Researcher: The target is a LOG family protein from Thermoproteota: MIQICFAAYSGEPPRDSVIKTLIVMERLGKLCERFAVIVGGYWGLMKHVVDKALELGLPVVIVTPAEQEHEVFPENAIVIKPGASYRVRSVFMVRSCDTLIALGGESGTIQEIVTAYAEGIPVYILRSGFSSDKVELLTPHIDSRALAEVKVFENPEELAIVVSKEVCKTRAEEREERKVKMG

The starting design is a 70-residue minibinder: SMLDKIAAVFEKYDADPEREAAIKRALPRAQETGDAEEFEELAVDFLTETPGVPTEDLDVFWEAIEALKS

Here is the predicted structure of the unmutated complex.
Amino acid sequence: MIQICFAAYSGEPPRDSVIKTLIVMERLGKLCERFAVIVGGYWGLMKHVVDKALELGLPVVIVTPAEQEHEVFPENAIVIKPGASYRVRSVFMVRSCDTLIALGGESGTIQEIVTAYAEGIPVYILRSGFSSDKVELLTPHIDSRALAEVKVFENPEELAIVVSKEVCKTRAEEREERKVKMG
Amino acid sequence: SMLDKIAAVFEKYDADPEREAAIKRALPRAQETGDAEEFEELAVDFLTETPGVPTEDLDVFWEAIEALKS
């Protein structure tokens, strides 16, 4: 099963960001056969990711920081309590994912982008007006090692289409690619 | 028109008539003033509180928001 991390603002999200998030989730849900949703909490913009994912019947995993283990989480979400503070929790979360979608945020979101890149995990950034937009200055590779692709999108639907094509391959397409690579 | 597309979405879902009337007023105000705050607030409230809104109807609201930026 494909595992997609969503890096999202933890505070009260701009209304525009909420609508963009709903579009990303709905489009991915239609275009990807099945994937698990992994987030760092159930508040701010992350709450909208979780709520929409559960509505779509997607598996949801919440990797909570130690500071917020007492929050009330949805009954249908899997809650992992690693006992780590925000920054270390984010490393555990991001390393568990096949790709990272950054919906917008500040230093915590930027940390998650850089962690994904450093782990060789592809990153898809939605331009949002947050400081995470500034990572665009470093694309397609954050440094000279070219460890992973980092792509930036203005249009949430376009982001979802590209992620679905690059990450959510059909079983037939995946078998054909393995044949070519091995052959 | 964009207003017609929005109205069609509200009619499709068993939406509160007061909410529909509010959005029908807010979109033209946003177009005239350039201030989309009221429209965006009503749109988010509707979209987050209404289960099962499909991609094509979400796109109507996104198209409206993008048009207001122009």

What is the site like?

Modeller: It is helical, with the target's hydrophobic V18, I19, L22 and I23 among charged residues including R15, D16, K20, E26, R27, E55 and E157. All structures and effects here come from computed predictions of the interface, not from measurements.

Researcher: What does the binder mutation E40R, in helix 3, do?

Modeller: The starting design has no reliable placement on the target, so E40 has no known partner. The variant is predicted to bind more weakly. It too is unplaced, leaving no contacts to explain why.

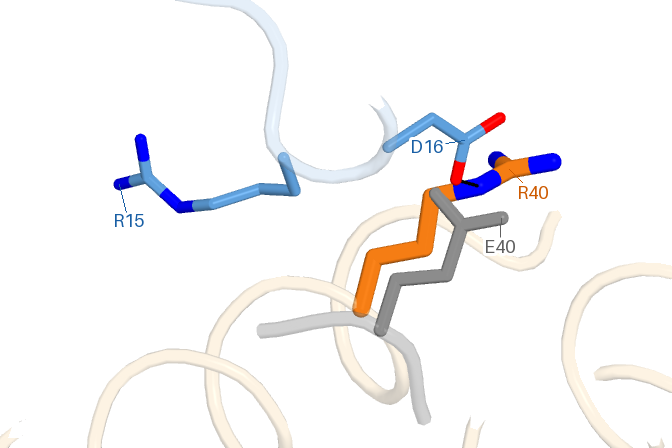
E40R is shown with the old side chain gray, the new one orange, and target R15 and D16 blue. These views use one predicted model apiece and draw its polar contacts as dashes; only those that persist from model to model count as bonds in the text.

Researcher: And E37F in helix 3, with L58M and I65V in helix 4?

Modeller: None of the original residues has a dependable contact. Together the mutations are predicted to be harmful. The pose stays uncertain, and their effects cannot be separated.

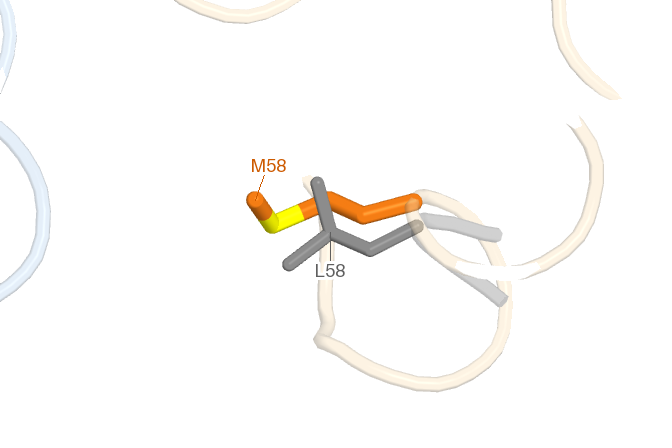
L58M is shown with the old binder laid onto the new pose and no target residue close enough to draw.

Researcher: What about P51V?

Modeller: This loop proline has no assignable partner either. Weaker binding is predicted with valine, again without a trustworthy pose to interpret.

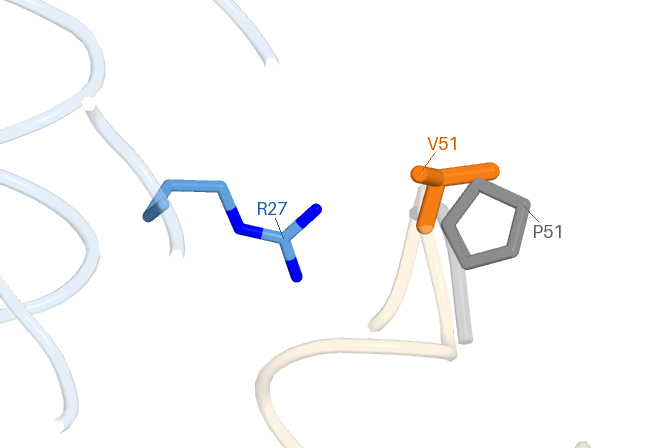
P51V is shown with target R27, the old binder laid onto the new pose.

Researcher: How does L58Y fare?

Modeller: What L58 touches from helix 4 is still unknown. Tyrosine is predicted to be harmful and leaves the placement unresolved. The starting design remains the incumbent.

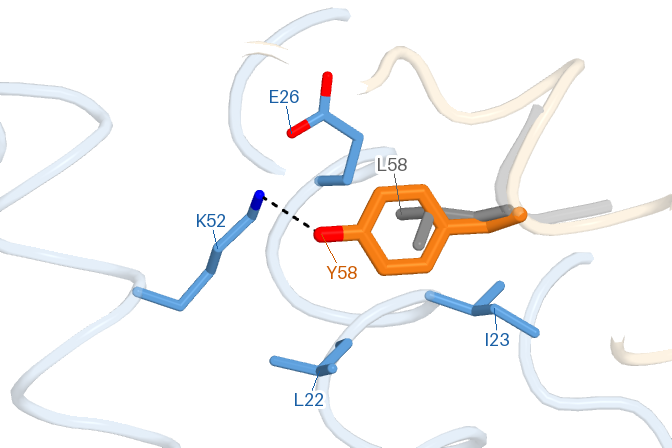
L58Y is shown with target L22, I23, E26 and K52.

Researcher: What happens with E41R in helix 3?

Modeller: E41 has no established contact. This variant is predicted to bind more tightly and becomes the incumbent. A credible pose appears, with R41 lying against target R15. Both are positive, but arginines can stack their flat ends, which may contribute here.

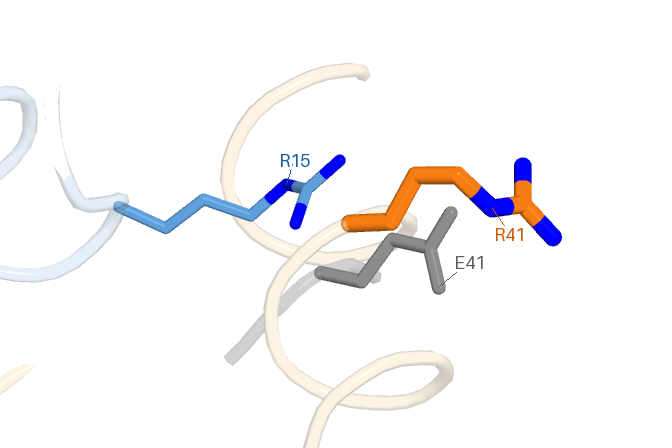
E41R is shown with target R15.

Researcher: And D59H in helix 4?

Modeller: D59 sits near target E157, acid beside acid. The mutation is predicted to be helpful and is kept. H59 rests on target I23 and hydrogen bonds to E157, while binder T55 gains contact with target E26 and R27. Relief of charge repulsion is a likely reason.

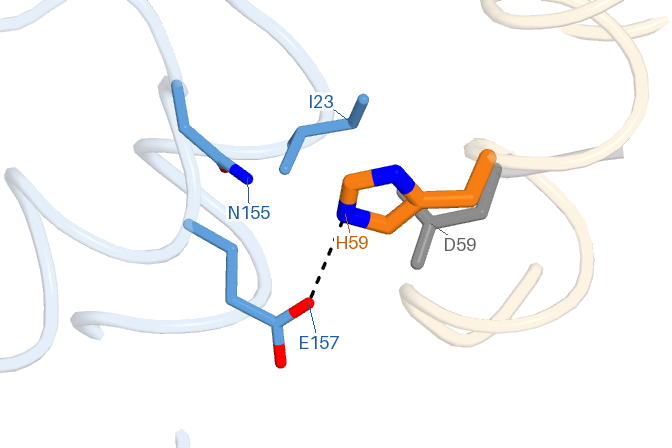
D59H is shown with target I23, N155 and E157.

Researcher: What does W62D do in the same helix?

Modeller: The tryptophan lies against target K20, I23 and P156. With aspartate, the design is predicted to bind more tightly, so it carries forward. D62 still touches K20 and I23, and both it and binder E66 now form salt bridges with K20. Pairing that lysine's charge seems to matter more than covering it with a large ring.

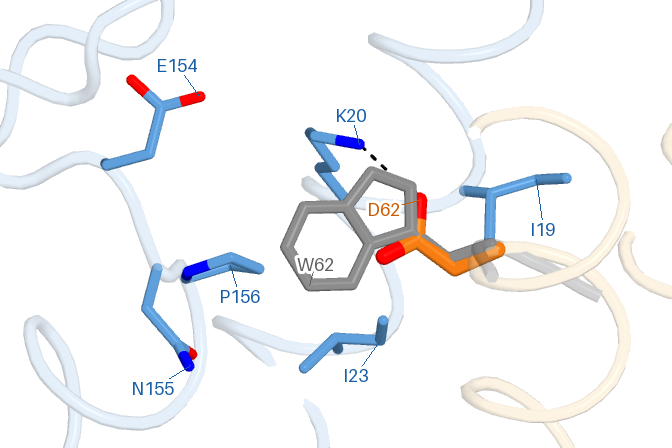
W62D is shown with target residues including K20, I23 and P156.

Researcher: How about M2L, L47A and E66Q together?

Modeller: M2, in helix 1, has no consistent partner. L47, in helix 3, meets target I19. E66, in helix 4, pairs with target K20 but lies near the like-charged target D16. The combination is predicted to be harmful and is dropped. L2 stays uninvolved, A47 only grazes target I19 and L22, and Q66 scarcely reaches D16 and K20. Binder D62 also loses its salt bridge. Lost packing, lost charge pairing or both could be responsible.

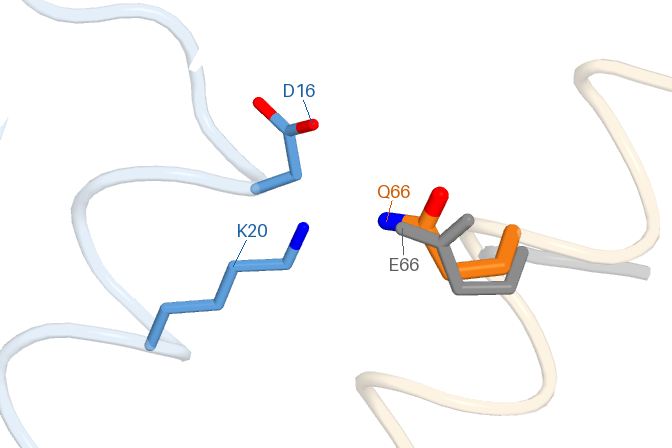
E66Q is shown with target D16 and K20.

Researcher: And L47A alone?

Modeller: This round isolates the leucine that rests on target I19. The variant is predicted to bind far more weakly and is discarded. Alanine hardly reaches I19 or L22, binder H59 loses its packing against target E157, and binder I65 now meets target D16. A methyl group is probably too small for this hydrophobic patch. The contacts do not explain why the preceding combination suffers less.

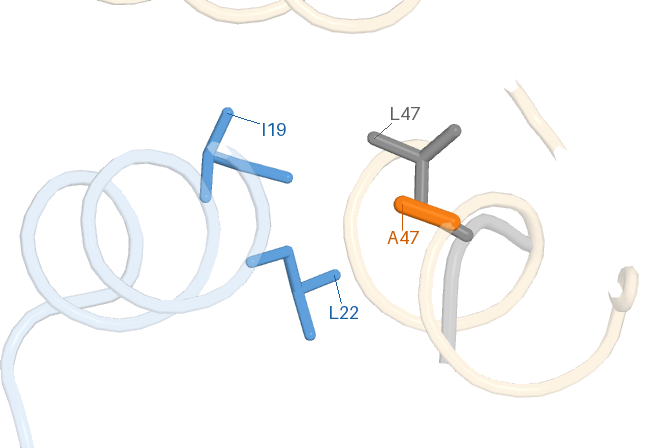
L47A is shown with target I19 and L22.

Researcher: What about D14R, P51K and E66Q?

Modeller: Of the loop residues, D14 has no regular partner and P51 sits against target E55. E66 pairs with target K20. The set is predicted to weaken binding, so the incumbent stands. R14 finds no partner, K51 still touches E55, and Q66 trades the salt bridge for a hydrogen bond to target D16. Binder H59 and D62 lose packing against target E157 and I23, respectively. Those losses may matter, but no single mutation can be blamed.

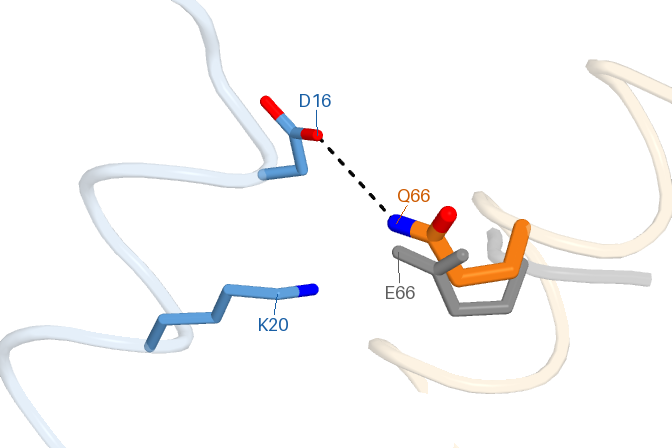
E66Q is shown with target D16 and K20.

Researcher: And P51K by itself?

Modeller: It replaces the proline beside target E55. The change is predicted to be very harmful and is not kept. The binder no longer has a reliable placement, although lysine might seem to suit a glutamate. Since valine also fares poorly here, proline's rigidity may help shape the loop.

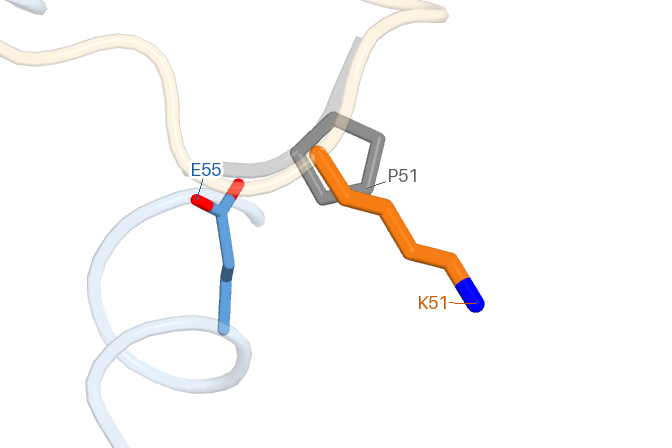
P51K is shown with target E55, the variant laid onto the earlier design's pose.

Researcher: What does P54E do in that loop?

Modeller: P54 only brushes target E26. The mutation is predicted to be harmless but no improvement, so the incumbent stays. E54 skims target E26 and K30, perhaps too lightly for either charge to matter.

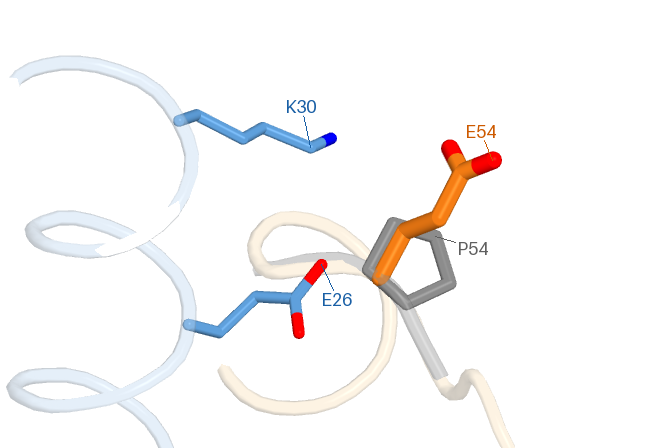
P54E is shown with target E26 and K30.

Researcher: And D16E, at the binder's own D16?

Modeller: That loop residue makes no lasting target contact. Predicted binding is about the same, and aspartate stays. Glutamate finds no partner either, as might be expected of a conservative change outside the interface.

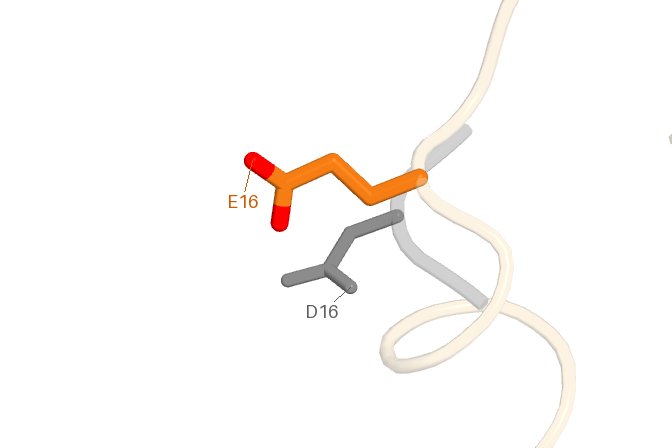
Binder D16E is shown, with no target residue close enough to draw.

Researcher: How does T55E in helix 4 fare?

Modeller: T55 nestles against target E26 and R27. The variant is predicted to bind much more weakly and is dropped. Its pose becomes uncertain. A longer, acidic side chain might crowd this spot or be repelled by target E26 and E157, despite the nearby arginine.

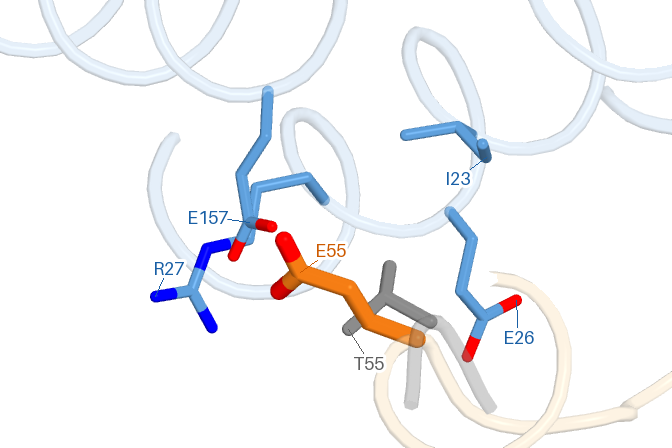
T55E is shown with target I23, E26, R27 and E157, the variant laid onto the earlier design's pose.

Researcher: What about I6M, H59I and A67R?

Modeller: I6 in helix 1 and A67 in helix 4 lack steady partners, while H59 touches target I23 and hydrogen bonds to E157. The trio is predicted to be helpful, and all are kept. I59 retains only the I23 contact, and M6 and R67 stay uninvolved. Binder L58 takes over from T55 against target E26, and binder K69 meets target D16. Isoleucine plausibly suits the hydrophobic I23, but this round does not isolate it.

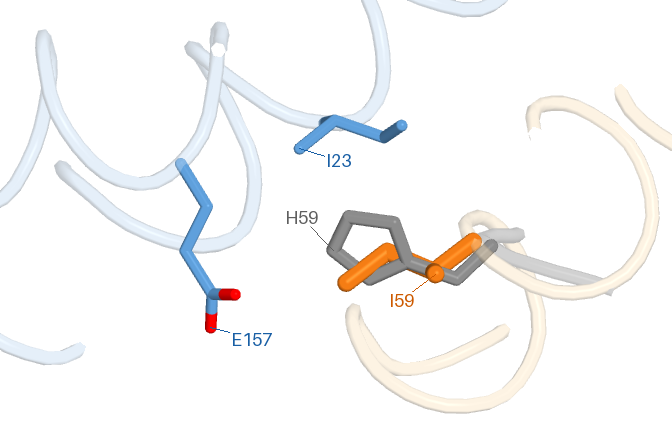
H59I is shown with target I23 and E157.

Researcher: What does P54E do on this incumbent?

Modeller: P54 again just brushes target E26. This time the variant is predicted to bind more tightly, and it becomes the incumbent. E54 only grazes E26 too, and binder P51 loses its packing against target E55, so the contacts do not explain the gain. The effect apparently depends on the rest of the sequence.

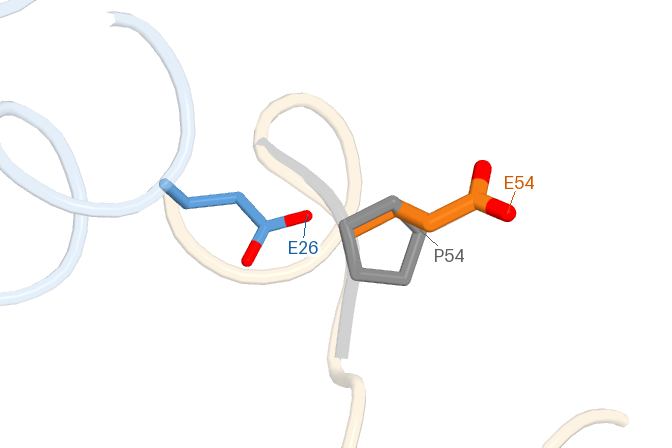
P54E is shown with target E26.

Researcher: And F61M in helix 4?

Modeller: F61 lightly touches target I19. Methionine is predicted to be harmful, so phenylalanine stays. M61 has no stable target contact, binder K69 loses its packing and salt bridge with target D16, and binder E40 now lies near that same acid. The ring may help hold the binder's helices in position.

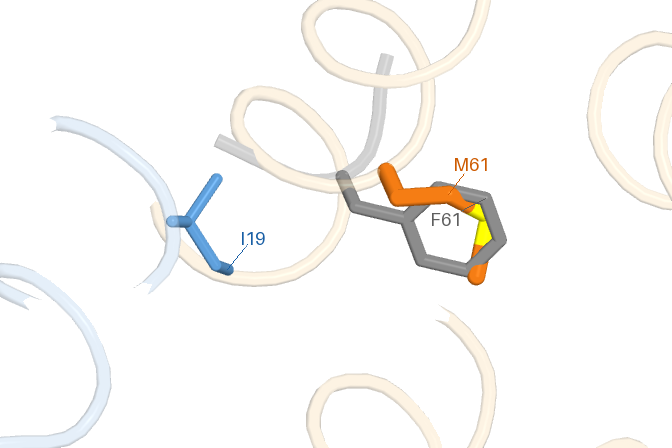
F61M is shown with target I19.

Researcher: Which design comes out best overall?

Modeller: The one carrying I6M, E41R, P54E, D59I, W62D and A67R relative to the start. It is predicted to bind far more tightly than the starting design, with a confidently modelled interface: SMLDKMAAVFEKYDADPEREAAIKRALPRAQETGDAEEFERLAVDFLTETPGVETEDLIVFDEAIERLKS

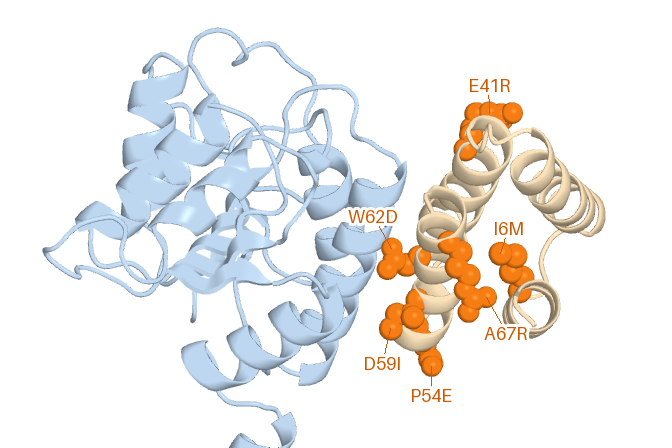
The whole complex is shown with the target pale blue, the binder pale orange and side chains that differ from the start as orange spheres.

Researcher: What does this target want from a binder?

Modeller: The predictions favor hydrophobic packing from helices 3 and 4, bordered by matched charges. Binder V44, L47, L58 and I59 cover the target's V18, I19, L22 and I23, with the clearest evidence for a bulky hydrophobic side chain at 47. Acids at binder 62 and 66 pair with target K20, and binder R41 lies against target R15. Binder E37 and K69 form salt bridges with target R15 and D16, respectively, though neither is tested alone.

The predictions also favor keeping the binder's rigid P51, its aromatic F61 and its compact T55 beside target R27 and E157. They argue against shrinking L47, putting lysine or valine at 51, or placing an acid at binder 55 or 59, near the target's glutamates.